Q: The target is a DUF6968 domain-containing protein from Hyphomicrobiales: MVIATRVLKLRGDNAEIPIRIFAPVEAERSWECTFEIGWPQGVQRKRAAGADAVQALEFALRLIGTLLYSSDLHEAGRLMWDQPGRGYGFPVPNTIRDRLIGDDARLL

The starting antibody Fv is: VH: QVQLVQSGAEVKKPGASVKVSCKASGYSLTDFWMHWVRQAPGQGLEWMGYIDPESGKTKYNEKFKGKATMTSDTSASTAYMELSSLRSDDTAVYYCARLGIESVRSFAYWGQGTTVTVSS VL: DIVMTQSPSTLSASVGDRVTITCKASQSLSKPVAWYQQKPGKAPKLLISDTSKLQSGVPSRFSGSGSGTEFTLTISSLQPDDFATYFCQQSSRGIITFGQGTKLEIK

Computed backbone of the complex, before any changes:
Amino acid sequence: MVIATRVLKLRGDNAEIPIRIFAPVEAERSWECTFEIGWPQGVQRKRAAGADAVQALEFALRLIGTLLYSSDLHEAGRLMWDQPGRGYGFPVPNTIRDRLIGDDARLL
Amino acid sequence: QVQLVQSGAEVKKPGASVKVSCKASGYSLTDFWMHWVRQAPGQGLEWMGYIDPESGKTKYNEKFKGKATMTSDTSASTAYMELSSLRSDDTAVYYCARLGIESVRSFAYWGQGTTVTVSS
Amino acid sequence: DIVMTQSPSTLSASVGDRVTITCKASQSLSKPVAWYQQKPGKAPKLLISDTSKLQSGVPSRFSGSGSGTEFTLTISSLQPDDFATYFCQQSSRGIITFGQGTKLEIK
């Protein structure tokens, strides 16, 4: 079940990069939050695990941010949410905060 | 079709500065970063950094911080790279280059190069 | 910083030869490599992106392969037009590094 979506775009051709976040589900010893990133070359499906549904969701959001900021398209300057250079509205782990741009760097 | 046309060759004395232009056509300058690459005589290629013409944000290879300044003029569809305090070892060909659409990590488009010669 | 070391630095070969140019990274790469051809007085021309993806208009005698620390450009049957200098390129964490180049000369 998709509970949230965000659509990023590519500069130049305005191709869409949909991000879909699924409801956290309970697994054997953890909660898991699945998400999808619709890259041009194919959908990337990943999940994060947490001690409860809230932590699994939080870690999923940070993993999305990590995947965006390490992506080929980000590193080439092609990825945008609303406007180029403004960030994507996803948090990242503290160890890579120096990669944040625009509004993401401001953290609000 | 995408084209990058650079300004002509420059001969400068040590201590001077030089500003190389790169005029883009066949696409909107603000849609892509513009990269700069140096090639000293008989040497390989060295990435110098890029500018995002939309925001003016730059990233420099550490080697060229304080030496190179990258700017752009979106109304003229032109990117610029300025070298300050020129020395003889700044003698090189300087290229502007842009990444491809499908070849996202690779320079699909290059300017013809601008030769900068620094001699006393 | 990642250093890309090409070998050989100069290669003498005849038309029809199979040639291989190697690019070795100072540490394992998680991102693909590109290859460029440059003729005297000209800008580099992109031949191969994404380690093995041939660019439009590039003859099929060119191929690329590799992973980790070692990448190769192969020309299966050398033609007169192929005498040039070749460069590999990596990009990682927003930093771009070229190999020092391999000059391919007619024997």
């Amino acid at each position: 079940m998709v509970i949230a979506t965000r659509v990023l775009k590519l500069r130049g051709d305005n191709a869409e990069i949909p991000i879909r976040i699924f409801a956290p589900v309970e697994a054997e010893r953890s909660w898991e939050c699945t998400f999808e990133i619709g890259w041009p070359q194919g959908v990337q499906r990943k999940r994060a695990a947490g001690a409860d549904a809230v932590q699994a969701l939080e870690f999923a959001l940070r993993l999305i941010g990590t995947l965006l900021y390490s992506s080929d398209l980000h590193e080439a300057g092609r990825l945008m949410w609303d406007q180029p250079g403004r960030g994507y509205g996803f948090p990242v782990p503290n160890t890579i905060r120096d990669r944040l741009i625009g509004d993401d760097a401001r953290l609000l | 079709q995408v084209q990058l046309v650079q300004s002509g060759a420059e001969v400068k004395k040590p201590g001077a500065s030089v500003k190389v232009s790169c005029k883009a056509s066949g696409y909107s300058l603000t849609d892509f970063w513009m990269h700069w690459v140096r090639q000293a005589p008989g040497q390989g290629l060295e990435w110098m950094g890029y500018i995002d013409p939309e925001s003016g944000k730059t990233k420099y290879n550490e080697k060229f911080k304080g030496k190179a300044t990258m700017t752009s003029d979106t109304s003229a569809s032109t990117a610029y790279m300025e070298l300050s305090s020129l020395r003889s070892d700044d003698t090189a060909v300087y290229y502007c280059a842009r990444l491809g659409i499908e070849s996202v990590r690779s320079f699909a488009y290059w300017g013809q190069g601008t030769t900068v010669t620094v001699s006393s | 910083d990642i250093v890309m070391t090409q070998s050989p630095s100069t290669l003498s070969a005849s038309v029809g030869d199979r040639v291989t140019i190697t690019c070795k990274a100072s540490q394992s790469l998680s991102k693909p490599v590109a290859w460029y051809q440059q003729k005297p007085g000209k800008a580099p021309k992109l031949l191969i992106s994404d380690t093995s993806k041939l660019q439009s208009g590039v003859p099929s005698r060119f191929s690329g392969s590799g992973s980790g620390t070692e990448f190769t450009l192969t020309i299966s049957s050398l033609q007169p037009d192929d005498f040039a200098t070749y460069f590999c390129q990596q990009s990682s964490r927003g930093i771009i590094t070229f190999g020092q180049g391999t000059k391919l000369e007619i024997k």

A: All structures and outcomes here are computed predictions, not laboratory measurements.

Q: Numbering each chain sequentially, the first candidate is heavy D31L, in CDR-H1. The aspartate rests against target G12. What does leucine do?

A: It is predicted to bind more weakly than the start, which remains the parent sequence. Leucine also rests against G12, so the contacts don't explain the loss.

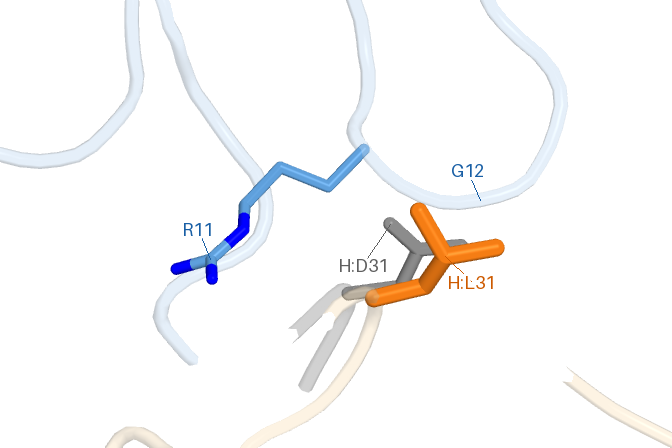
Heavy D31L beside target R11 and G12, with the old side chain gray, the new one orange and target residues blue. Here and below, any dashes link polar atoms that lie close in one sampled model; the text counts only contacts that most of the models share.

Q: Heavy D52, in CDR-H2, forms a salt bridge with target R11, and heavy L99, in CDR-H3, sits against target A76. What about heavy D52W/L99M?

A: The modelled interface deteriorates sharply, and no reliable pose emerges. Losing the charge pair is a plausible cause, though methionine may contribute.

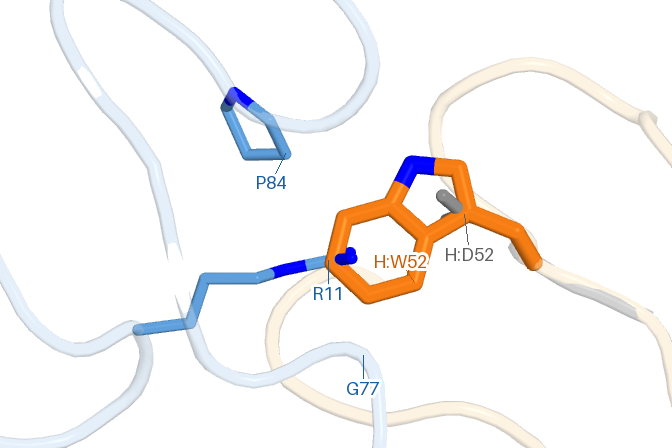
Heavy D52W, overlaid on the parent's pose, with target R11, G77 and P84.

Q: Heavy L99E/light R93Q changes that same leucine and a CDR-L3 arginine near the similarly charged target R99. How does it fare?

A: It is expected to be a much weaker binder, with no dependable placement. Putting a carboxylate against nonpolar A76 may cost more than any relief of repulsion, but the two effects aren't separated.

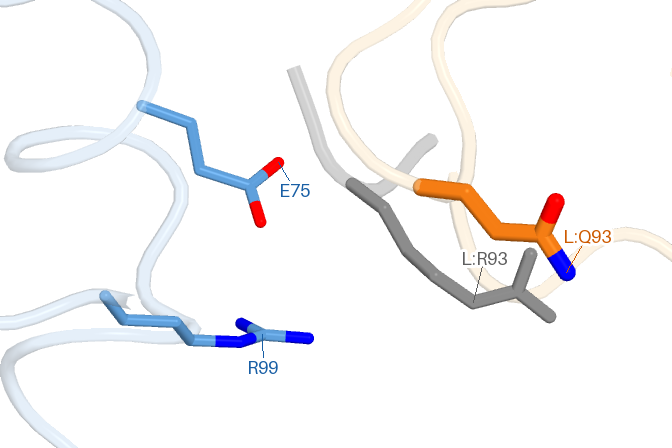
Light R93Q, overlaid on the parent's pose, with target E75 and R99.

Q: And heavy F32G/R105N? The CDR-H1 phenylalanine leans on target R78, while the CDR-H3 arginine lies against target D72 and E75, forming salt bridges with both.

A: The pair is expected to reduce affinity greatly, and its contacts are uncertain. It removes both an aromatic surface and the charge facing an acidic helix, and either could matter.

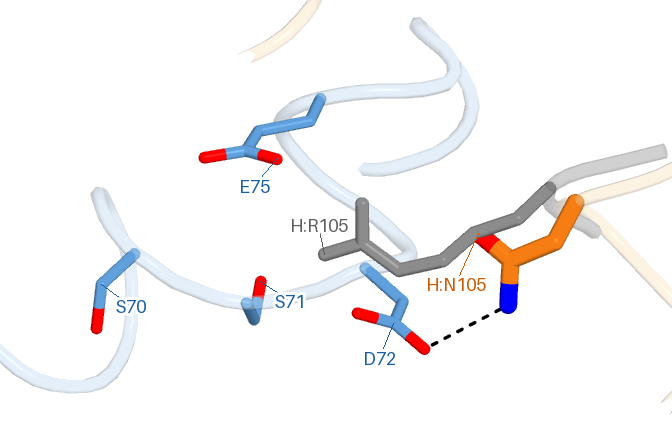
Heavy R105N with target S70, S71, D72 and E75.

Q: Heavy E54, in CDR-H2, lies against target P84, and heavy G100, in CDR-H3, grazes target R78. What happens with heavy E54Q/G100L?

A: Predicted binding is far weaker, with no trustworthy pose. Leucine might crowd the loop where glycine fits, though neither mutation is tested alone.

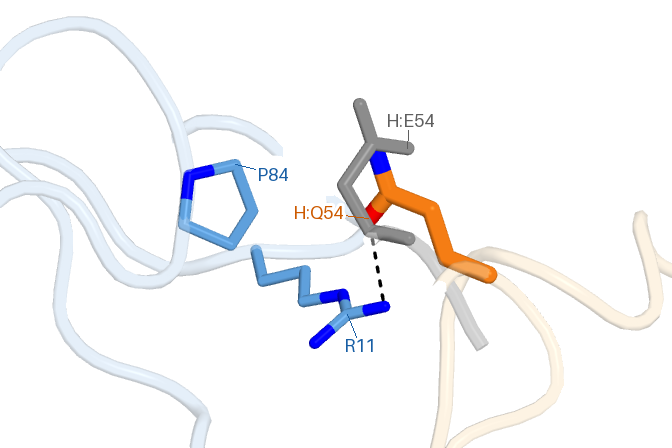
Heavy E54Q with target R11 and P84.

Q: What if the salt bridge partner of target R11 changes by itself, as heavy D52Q?

A: This candidate is predicted to bind much more weakly and cannot be placed with confidence. Glutamine is polar but neutral and longer, suggesting that aspartate's charge, and perhaps its short reach, matters here.

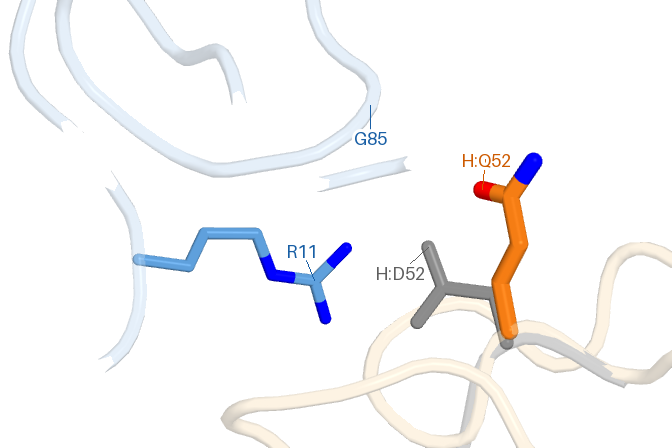
Heavy D52Q, overlaid on the parent's pose, with target R11 and G85.

Q: Heavy W33, in CDR-H1, covers target E75, A76 and G77. How does heavy W33N compare?

A: The modelled interface deteriorates badly, leaving the pose unresolved. A small amide probably cannot replace a broad ring spread over the end of a helix.

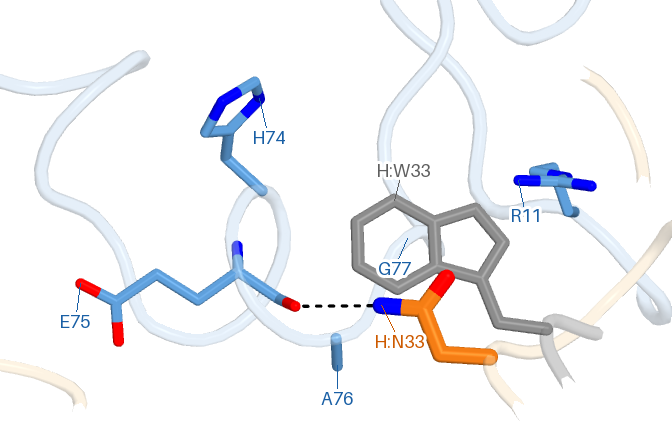
Heavy W33N with target R11, H74, E75, A76 and G77.

Q: Heavy S55N changes a CDR-H2 serine with no consistent target contact. What is the result?

A: It is expected to enhance affinity, and it replaces the start as the parent sequence. Asparagine just brushes target P84. Its extra reach may help, though so light a touch is thin evidence.

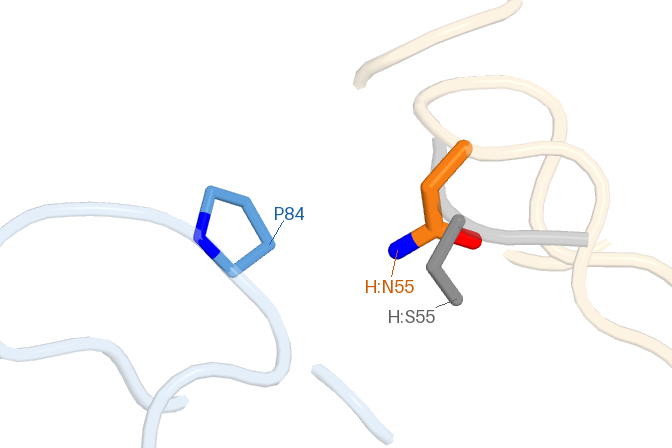
Heavy S55N with target P84.

Q: Heavy D52L/R105K alters the residues that pair with target R11 and with target D72 and E75. How does that go?

A: A far weaker binder is expected, and its placement is unclear. Lysine keeps a positive charge, while leucine cannot pair with R11. That loss would fit heavy D52Q, without showing that lysine is harmless.

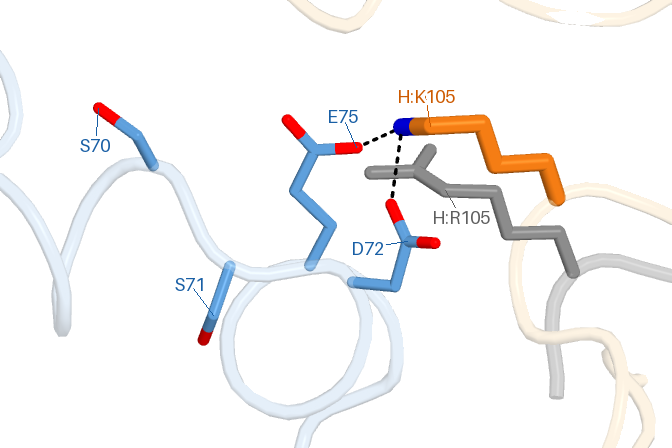
Heavy R105K with target S70, S71, D72 and E75.

Q: Neither heavy S28, in CDR-H1, nor light I96, in CDR-L3, keeps in contact with the target. What does heavy S28T/light I96F do?

A: It is predicted to bind more tightly, and both mutations join the parent sequence. Neither new residue engages the target steadily, and heavy R105 loses its packing against target E75. The contacts don't explain the gain or show which mutation supplies it.

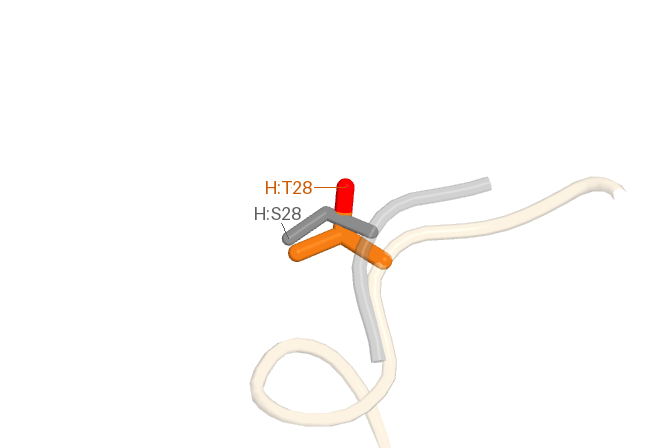
Heavy S28T, with no target residue near enough to draw.

Q: Heavy A108, in CDR-H3, also lacks a lasting target contact. What about heavy A108D?

A: Predicted affinity is about the same, so the parent sequence keeps alanine. Aspartate finds no regular partner on the target either, which may be why its charge matters little.

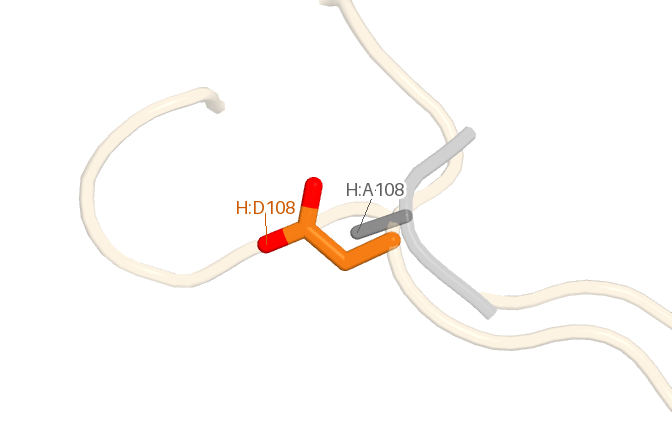
Heavy A108D, with no target residue within drawing range.

Q: In the current parent sequence, heavy E54 only skims target R11 and P84. What comes of heavy E54Y?

A: The modelled interface improves, and tyrosine is carried forward. It settles against P84, and the gain plausibly reflects how well a flat aromatic face suits a proline ring.

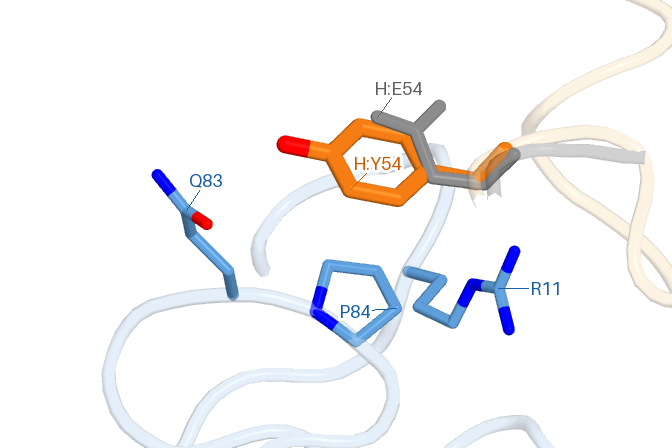
Heavy E54Y with target R11, Q83 and P84.

Q: Heavy L99E/I101V changes the leucine on target A76 and a CDR-H3 isoleucine that grazes target R78. What is predicted?

A: It is expected to reduce affinity greatly. Glutamate hardly reaches A76, while valine makes a backbone hydrogen bond to R78. Heavy V104 and R105 now meet A76, and light K31 gains a salt bridge to target E75. However, light R93 loses two contacts it has in the parent sequence: a salt bridge to target D98 and packing against target R99. Both candidates carrying heavy L99E fare poorly, which suggests that charge suits this spot badly, though neither isolates it.

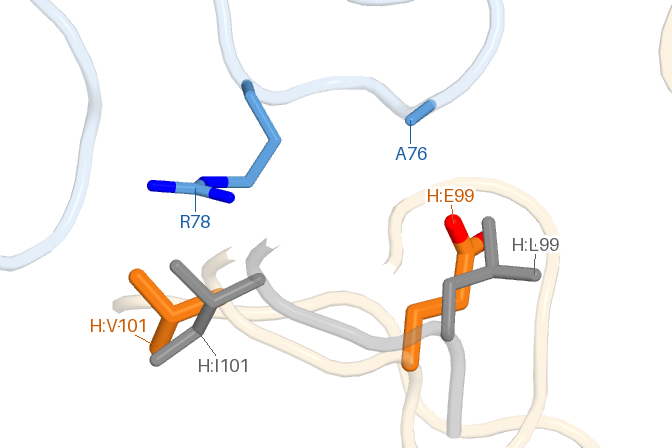
Heavy L99E/I101V with target A76 and R78.

Q: How about heavy F32L, replacing the ring that leans on target R78?

A: Expected affinity is essentially unchanged, and phenylalanine stays. Leucine contacts target G12 instead. Heavy D31 trades its G12 contact for a backbone hydrogen bond to target R11, and heavy I101 reaches target G12 and D13. These shifts may offset the lost R78 contact.

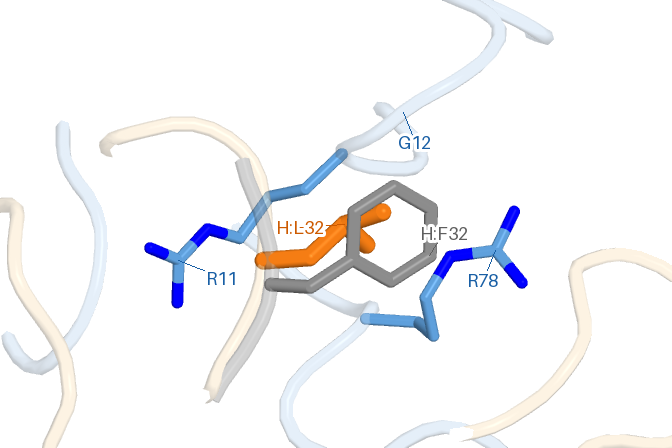
Heavy F32L with target R11, G12 and R78.

Q: Light R93 has a backbone hydrogen bond to target E75, pairs with target D98, and lies against target R99 despite their like charges. What does light R93S do?

A: It is expected to be a weaker binder. Serine retains only the hydrogen bond, so the salt bridge and packing seem to outweigh any repulsion.

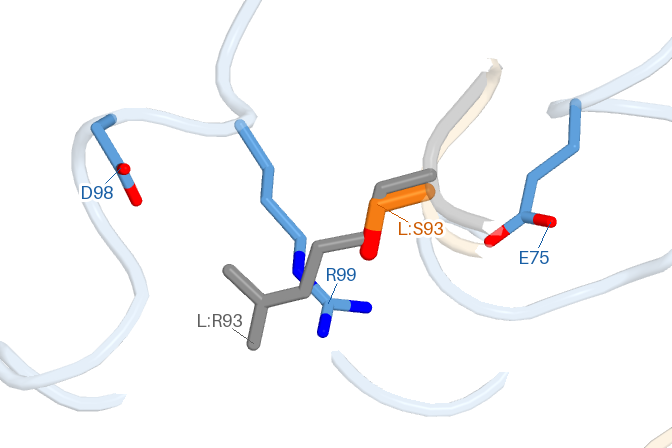
Light R93S with target E75, D98 and R99.

Q: And heavy G100D, at the glycine that just reaches target R78?

A: It is predicted to bind about as tightly, leaving the parent sequence unchanged. Aspartate likewise only grazes R78. Heavy I101 gains a backbone hydrogen bond to R78, heavy F32 meets target G12, and heavy V104 meets target A76. These may balance light R93 losing its salt bridge to target D98 and its packing against target R99.

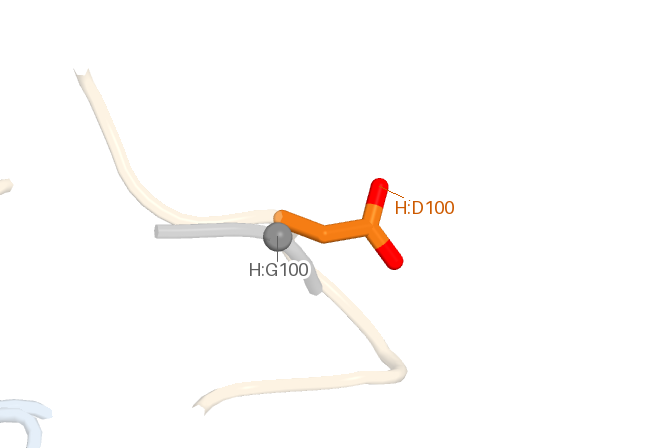
Heavy G100D, with no target residue close enough to show.

Q: Which sequence comes out best overall?

A: The one carrying heavy S28T/E54Y/S55N and light I96F. It has a confidently modelled interface and is predicted to bind far more tightly than the start: VH: QVQLVQSGAEVKKPGASVKVSCKASGYTLTDFWMHWVRQAPGQGLEWMGYIDPYNGKTKYNEKFKGKATMTSDTSASTAYMELSSLRSDDTAVYYCARLGIESVRSFAYWGQGTTVTVSS VL: DIVMTQSPSTLSASVGDRVTITCKASQSLSKPVAWYQQKPGKAPKLLISDTSKLQSGVPSRFSGSGSGTEFTLTISSLQPDDFATYFCQQSSRGIFTFGQGTKLEIK

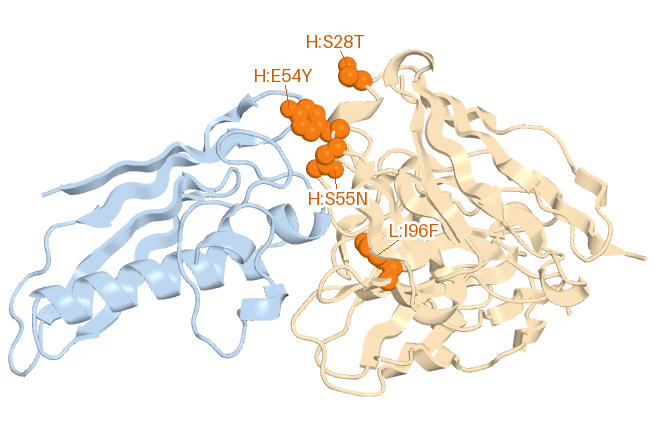
The final complex, with the target pale blue, the binder pale orange and side chains that differ from the start as orange spheres.

Q: What does this target want from a binder?

A: The predictions favor aspartate at heavy 52 to pair with target R11, a broad ring at heavy 33 over target E75 to G77, tyrosine at heavy 54 against target P84, and arginine at light 93 to reach target D98. Each is supported by a single mutation, as is asparagine at heavy 55.

Evidence is less direct for nonpolar leucine at heavy 99 on target A76 and arginine at heavy 105 facing target D72 and E75, since they change only alongside other positions. Light K31 also pairs with target D72 but is never varied. Heavy T28 and light F96 are favored together, for reasons the contacts don't reveal.

There is room for leucine at heavy 32 and aspartate at heavy 100 or 108. The predictions argue against removing the charge partners, shrinking heavy W33, placing leucine at heavy 31 and, probably, setting an acid against target A76.